Antibody edits against a wax ester/triacylglycerol synthase domain-containing protein from Inhella sp.

The antibody covers a largely nonpolar strand of this target, flanked by acidic side chains.

Target sequence: MARHAMSSMDAAWLHMDGPAHPAVVNGLVLTAKPLDAEALGYVLRNRLLHFDRFRQRVVEPALGLGLPQWEDVEDIDLDDHLHLLALPHTPRSTAADRERALAHLVADIASQPLPRDRPLWQAHLIDRGRSGAAFMLRYHHCIGDGLAMMNVAGALFDPAAHSLRWGPPPPLAVAPAPAPVALGVGGVALPPPGGGAGERGMGGG

Starting antibody Fv: VH: EVQLVESGGGLVQPGGSLRLSCAASGFDIRYAFIHWVRQSPGKGLEWVARINPALGTTRYADSVKGRFTISADTSKNTAYLQMNSLRAEDTAIYYCSRTELGNRNPLDYWGQGTLVTVSS VL: DIQMTQSPILLSASVGDRVTITCRASQDINNYLAWYQQRTNGSPRLLIYSTSKLQSGVPSRFSGSRSGTDFTLTISSLQPEDIADYYCQQYKSYPLTFGAGTKVEIK

A model of the two together, with the target as the first chain:
Amino acid sequence: MARHAMSSMDAAWLHMDGPAHPAVVNGLVLTAKPLDAEALGYVLRNRLLHFDRFRQRVVEPALGLGLPQWEDVEDIDLDDHLHLLALPHTPRSTAADRERALAHLVADIASQPLPRDRPLWQAHLIDRGRSGAAFMLRYHHCIGDGLAMMNVAGALFDPAAHSLRWGPPPPLAVAPAPAPVALGVGGVALPPPGGGAGERGMGGG
Amino acid sequence: EVQLVESGGGLVQPGGSLRLSCAASGFDIRYAFIHWVRQSPGKGLEWVARINPALGTTRYADSVKGRFTISADTSKNTAYLQMNSLRAEDTAIYYCSRTELGNRNPLDYWGQGTLVTVSS
Amino acid sequence: DIQMTQSPILLSASVGDRVTITCRASQDINNYLAWYQQRTNGSPRLLIYSTSKLQSGVPSRFSGSRSGTDFTLTISSLQPEDIADYYCQQYKSYPLTFGAGTKVEIK
């Protein structure tokens, strides 16, 4: 497996990660319509994995001697990276109840550390029923800064499409830096990394 | 309550085929990994295959790769194990089990098992 | 593949005894270890996951612990209904692998 030196800046981000200074960025996109999970998997594999850092894992040096390295991962298993969830509800759930349930679920996910034995990102597709979906992308800051991640967001989403069509697009050579994906309720890619340790409970009812 | 019910086991000659079914109730299989695990006197408990029904992605034990195919029909809430080119060493009780989605979860529910016998 | 070596193969004890079953992983599996119970003519049942966490509905006389790659299932006071086979299983990495089992019987 090929290994590449990690920059001192990226190593600083990696080693600052902790409860007081979380280095995991969480982005959330709400959609008006349900997203097809298989099509989303195709998009992640063919667009997100175009970027090297999403196909590389961090290898720490023995006994802390030297900087960490990026190691290429030959085959990314999307089962380790894309997780499907259903938003809990009851027949008596109000709109406020469903919004609170979504916020609680997102907070629980955001509080979890990313596994260090694989590339430092996760995606969650939350089924909101007739309200559509929520797509959450989590990544460690050592993968890239805000400007680099705008290029990734552009590659994942077609900024010209008002009806998001998930299907096999042509491979992207280099994605331009498009505008952030519009949220179904307004705003841009969200929020700062959550604090605290993660909890289980990501499997919806 | 969560339940898994296997069916389709039976007696088959070497080189033959069988299709096992795992009918799930009490949960939607799109939000779980579905596994097949077999148990035989010679090898004990042996993990066979896993499917993510929502993504269609699969994993197989080396002993069954190329011969067995795990699949799912989410509209029927059912997973399947197509077993081809059966050998005597495939004789076992086949259990369906699940894990929650996410990183590293245990096999939390098991079916009652279905017996597959491969004999001349 | 990660091998799980389980001992003893057979354990005979009296009602009320403290019983321990040991499982050794061939490499580090962190805390990703489960214990299953299988009664005669039954299917496996999850008892303990993440080394020491008790599954819902499992009696508190069952507990699990770890020292390095050595894992232990303890039954603090053996009951007649605990007659069964017990299996450890690692879920750190694929393929998922099981111990060979321990038969527990009342003498």

The strand runs from Leu82 to Ala86, with Asp77, Asp79, Asp117 and Asp127 around it. Heavy- and light-chain residues carry the prefixes H: and L:, target residues carry none, and numbering is sequential along each chain. All structures and binding changes here are computer predictions, not measurements. Each step is compared with the baseline, the best design so far.

1. What does lysine in place of H:Gly102 do? The edit is computed to be unfavorable. This CDR-H3 glycine only grazes His83, and the lysine variant yields no reliable model of the complex, so contacts cannot explain the loss.

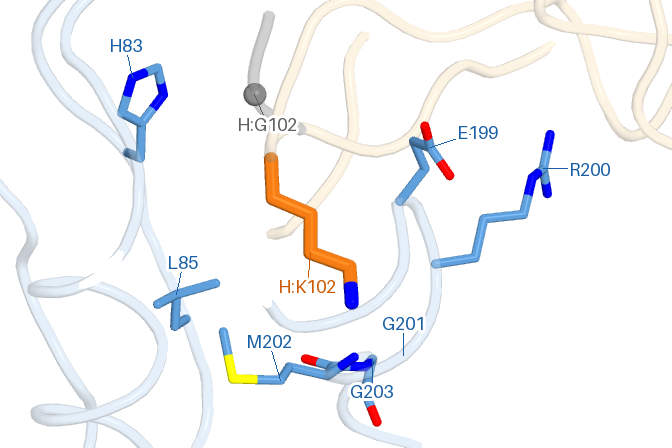
Lysine in place of H:Gly102 near His83 and Leu85, with close-ups showing the old side chain in gray, the new in orange and target residues in blue. Dashes in these pictures mark polar contacts in a single prediction; some don't hold up in repeat predictions, and the text doesn't count them.

2. How does valine in place of H:Leu55 fare? It is computed to be strongly unfavorable. The CDR-H2 leucine rests against Ala37 and Leu82. Shorter valine may not reach this nonpolar patch, though no dependable structure confirms that.

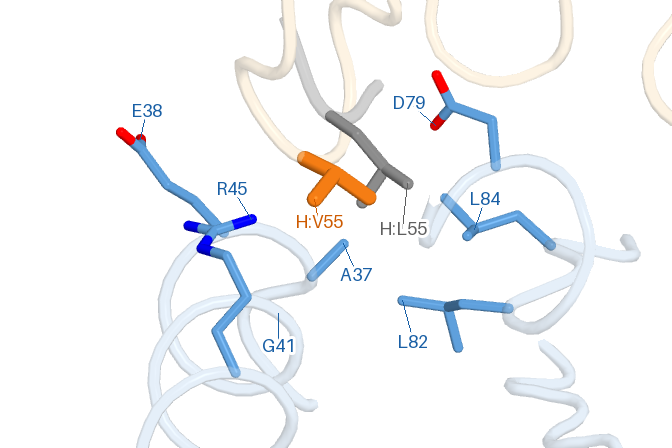
Valine in place of H:Leu55, near Ala37 and Leu82.

3. What about tryptophan in place of H:Tyr31? This too is computed to be strongly unfavorable. The CDR-H1 tyrosine lies across Leu84, Leu85 and Ala86 and hydrogen-bonds to Asp127. The larger ring may fit poorly, but its placement is uncertain.

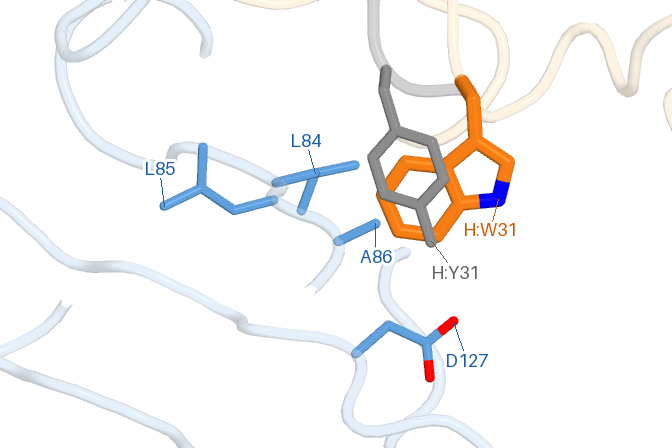
Tryptophan in place of H:Tyr31, near Leu84, Leu85, Ala86 and Asp127.

4. What happens with asparagine in place of H:Tyr31? The edit is computed to be highly unfavorable, and the complex cannot be modelled with confidence. A small polar amide is plausibly a poor partner for the leucines that tyrosine covers.

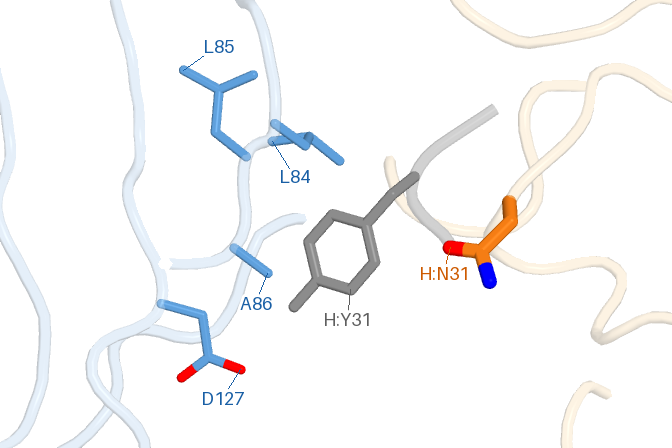
Asparagine in place of H:Tyr31, near Leu84, Leu85, Ala86 and Asp127.

5. And valine in place of H:Tyr31? Again the change is computed to be strongly unfavorable, with no trustworthy structure to inspect. Nonpolar character alone is apparently not enough here.

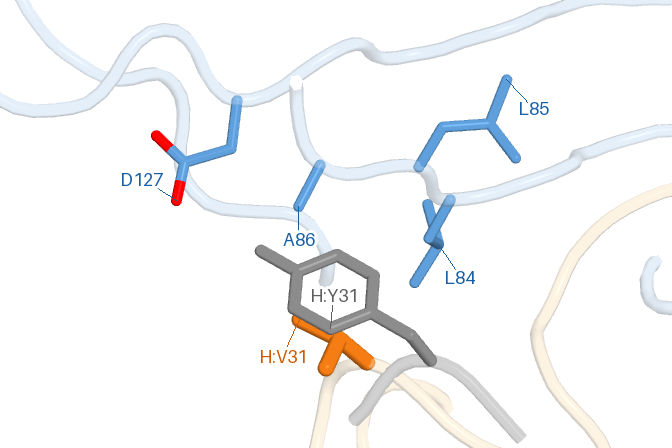
Valine in place of H:Tyr31, near Leu84, Leu85, Ala86 and Asp127.

6. What comes of lysine in place of H:Gly56? It is computed to be favorable and joins the baseline. Glycine makes no lasting target contact, whereas lysine reaches from CDR-H2 to lie against Glu38 and form a salt bridge. Engaging this acidic neighbor may account for the gain.

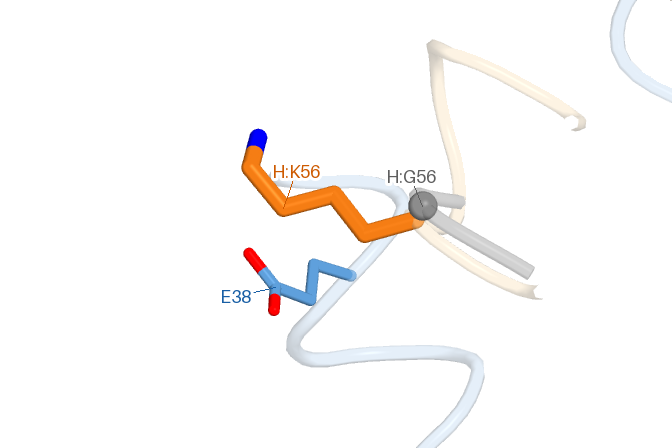
Lysine in place of H:Gly56, with Glu38.

7. How does serine in place of H:Asn52 compare? The swap is computed to be very unfavorable. The CDR-H2 asparagine hydrogen-bonds to Asp79, which the shorter serine only brushes. H:Arg50 also loses close contact with Asp79 and a salt bridge to Asp77, suggesting that asparagine supports a wider polar network.

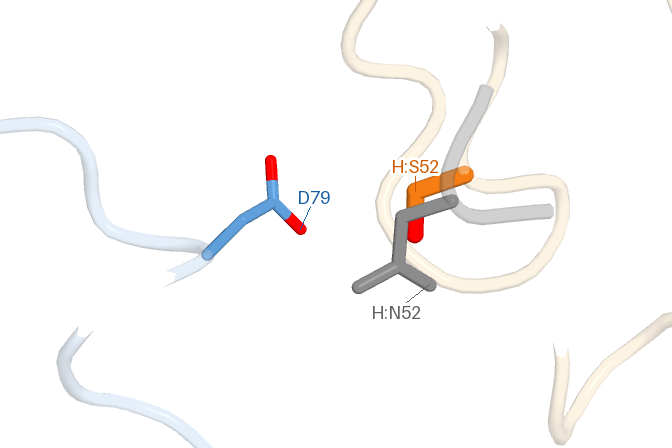
Serine in place of H:Asn52, with Asp79.

8. What does glutamine in place of H:Leu101 bring? This edit is computed to be favorable and is carried forward alongside H:Lys56. Leucine contacts Leu84; glutamine keeps that contact, adds His83 and hydrogen-bonds to the Leu84 backbone. Satisfying a polar backbone group from CDR-H3 probably helps, even though H:Lys56 now sits less snugly against Glu38.

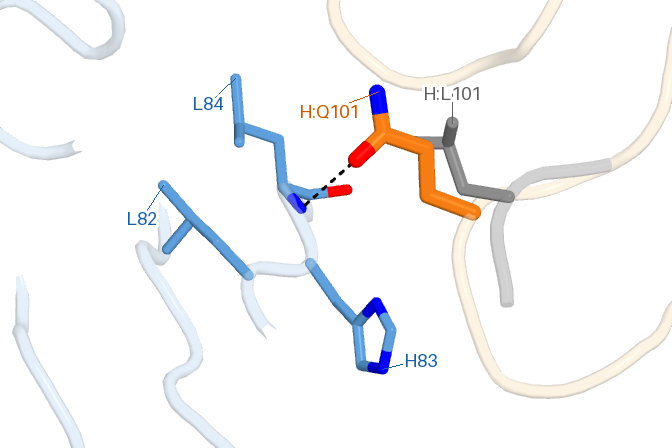
Glutamine in place of H:Leu101, with Leu82, His83 and Leu84.

9. What does lysine in place of H:Gly102 do on this baseline? It is computed to be neutral and is not kept. Where glycine skims His83, lysine leans on Leu85, and H:Gln101 gains a backbone hydrogen bond with His83, all without net benefit. The contrast with step 1 suggests that an edit's effect depends on the surrounding sequence.

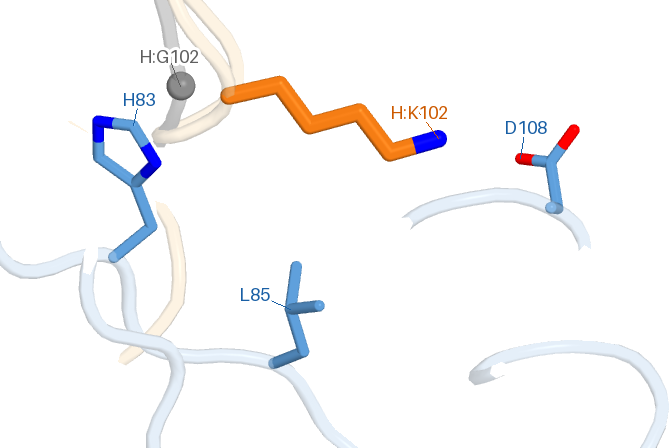
Lysine in place of H:Gly102, with His83, Leu85 and Asp108.

10. What about serine in place of L:Asn30? The effect is computed to be negligible, so the baseline stands. Neither side chain at this CDR-L1 position stays in contact with the target, which likely explains the indifference.

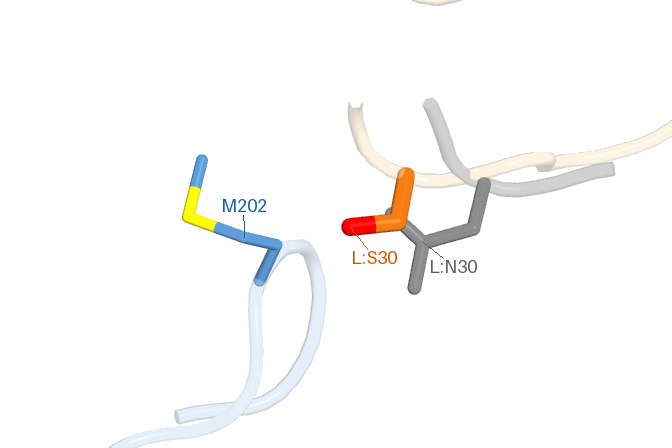
Serine in place of L:Asn30, with Met202.

11. How does tryptophan in place of H:Gln101 fare? It is computed to be unfavorable. The ring spans Leu82, His83 and Leu84 but forfeits the hydrogen bond to the Leu84 backbone. H:Asn103 gains hydrogen bonds to Asp77 and Asp80, and H:Arg104 a salt bridge to Asp80, while H:Asn52 loosens against Asp79 and H:Ala54 leaves Leu84. Since leucine also lacks that backbone bond, it seems to matter more than bulk.

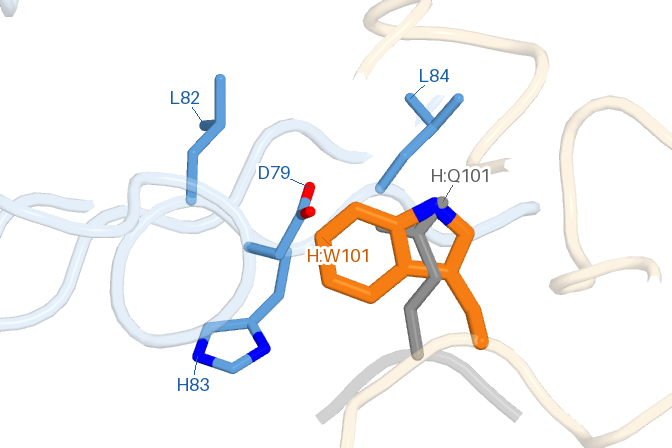
Tryptophan in place of H:Gln101, with Asp79, Leu82, His83 and Leu84.

12. What follows from proline in place of H:Tyr31? The change is computed to be neutral, and tyrosine stays. Proline still touches Leu84 and Leu85 but gives up Ala86 and Asp127, and H:Ala54 slips off Leu84. The Asp127 hydrogen bond thus appears dispensable on this baseline. Contacts do not explain why proline is tolerated when valine, on the starting design, is not.

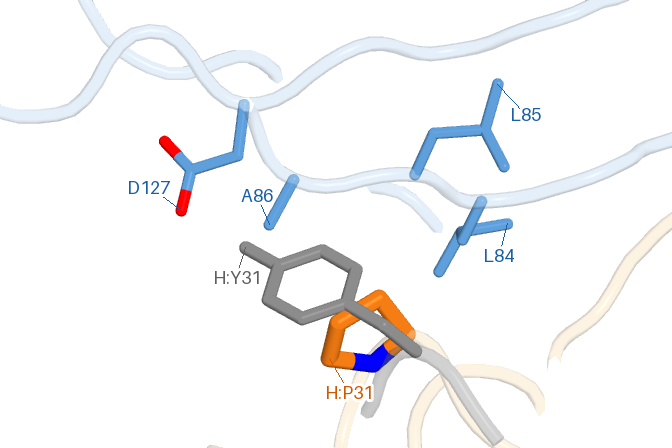
Proline in place of H:Tyr31, near Leu84, Leu85, Ala86 and Asp127.

13. What is the effect of leucine in place of H:Asn103? It is computed to be neutral and is set aside. This CDR-H3 position trades a hydrogen bond to Arg118 for close contact with Asp80, Pro115 and Arg118. H:Arg59 gains a salt bridge to Asp80 while H:Leu55 loses Ala37, so gains and losses may cancel.

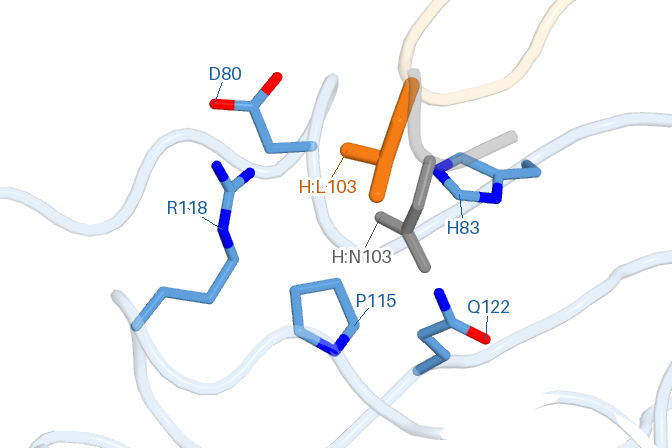
Leucine in place of H:Asn103, with Asp80, Pro115 and Arg118.

14. What happens with threonine in place of H:Lys56? The difference is computed to be negligible, and lysine remains. Threonine makes only glancing contact with Glu38 and cannot form the salt bridge. That bridge therefore looks optional on this baseline, and the gain in step 6 may owe something to simply replacing a flexible glycine.

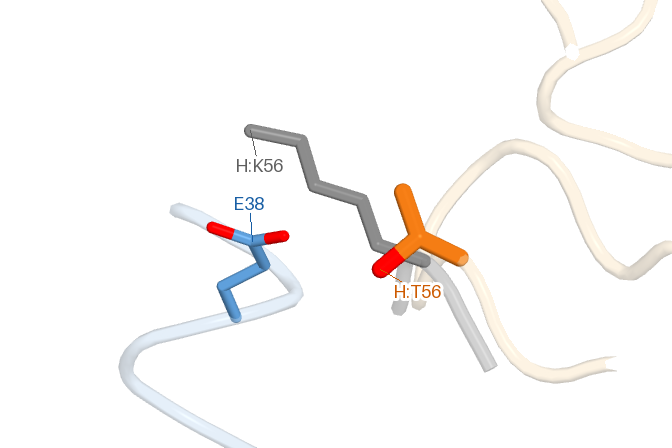
Threonine in place of H:Lys56, with Glu38.

15. And serine in place of H:Asn103? This is computed to be neutral, leaving the baseline unchanged. Serine drops the Arg118 hydrogen bond and lightly brushes His83, Pro115, Arg118 and Gln122. With leucine also tolerated, that bond seems to contribute little.

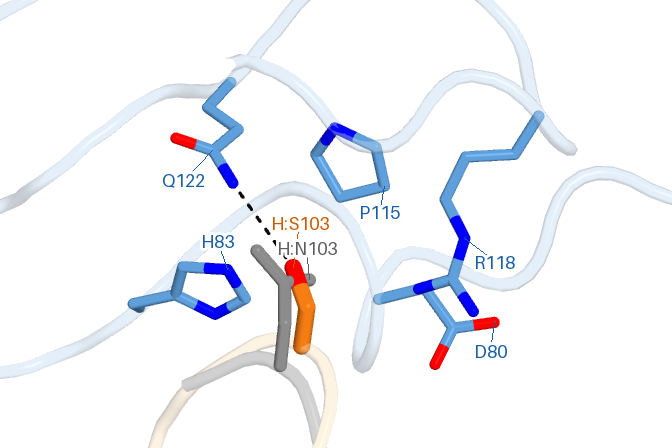
Serine in place of H:Asn103, with His83, Pro115, Arg118 and Gln122.

16. What does arginine in place of H:Tyr31 do? The edit is computed to be unfavorable. Arginine forms a salt bridge with Asp127 but abandons tyrosine's contacts with Leu84, Leu85 and Ala86. Set beside proline, this suggests that covering the leucines matters more than pairing with the acid.

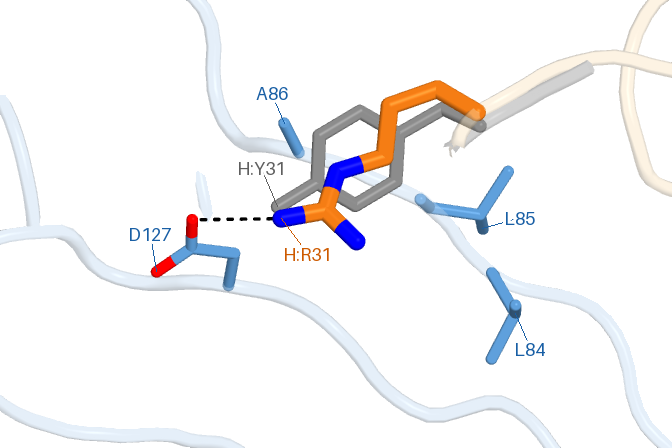
Arginine in place of H:Tyr31, near Leu84, Leu85, Ala86 and Asp127.

The best design overall comes from step 8, with lysine in place of H:Gly56 and glutamine in place of H:Leu101. Together these edits are computed to be strongly favorable relative to the start, though the predicted interface is only moderately confident.

Final antibody Fv: VH: EVQLVESGGGLVQPGGSLRLSCAASGFDIRYAFIHWVRQSPGKGLEWVARINPALKTTRYADSVKGRFTISADTSKNTAYLQMNSLRAEDTAIYYCSRTEQGNRNPLDYWGQGTLVTVSS VL: DIQMTQSPILLSASVGDRVTITCRASQDINNYLAWYQQRTNGSPRLLIYSTSKLQSGVPSRFSGSRSGTDFTLTISSLQPEDIADYYCQQYKSYPLTFGAGTKVEIK

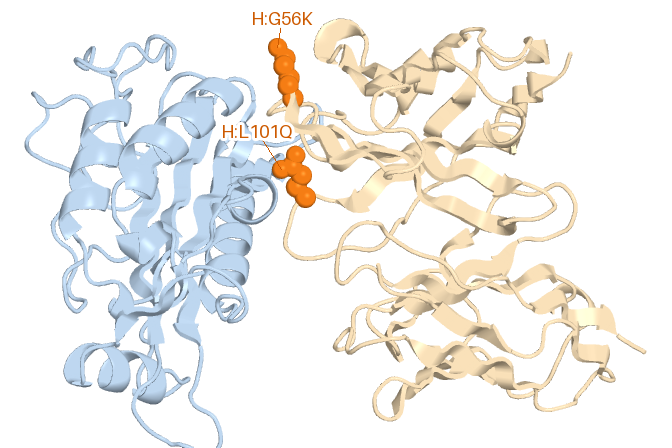
The whole final complex, with the target in pale blue, the binder in pale orange and the changed side chains as orange spheres.

So what does this target want from a binder? The predictions favor close coverage of its nonpolar strand: tyrosine at H:31 over Leu84 and Leu85 (proline is also tolerated), leucine at H:55 against Ala37 and Leu82, and glutamine at H:101 bonding to the Leu84 backbone.

On the acidic rim, they favor asparagine at H:52, which engages Asp79 alongside H:Phe33, H:Arg50 and H:Thr57, themselves never varied. Near Glu38, lysine at H:56 improves on glycine, and threonine serves about as well. H:103 and L:30 accept the alternatives tried, while lysine at H:102 is neutral at best.

The predictions argue against shortening H:52 or H:55, putting a bulky ring at H:101, and placing tryptophan, asparagine, valine or arginine at H:31.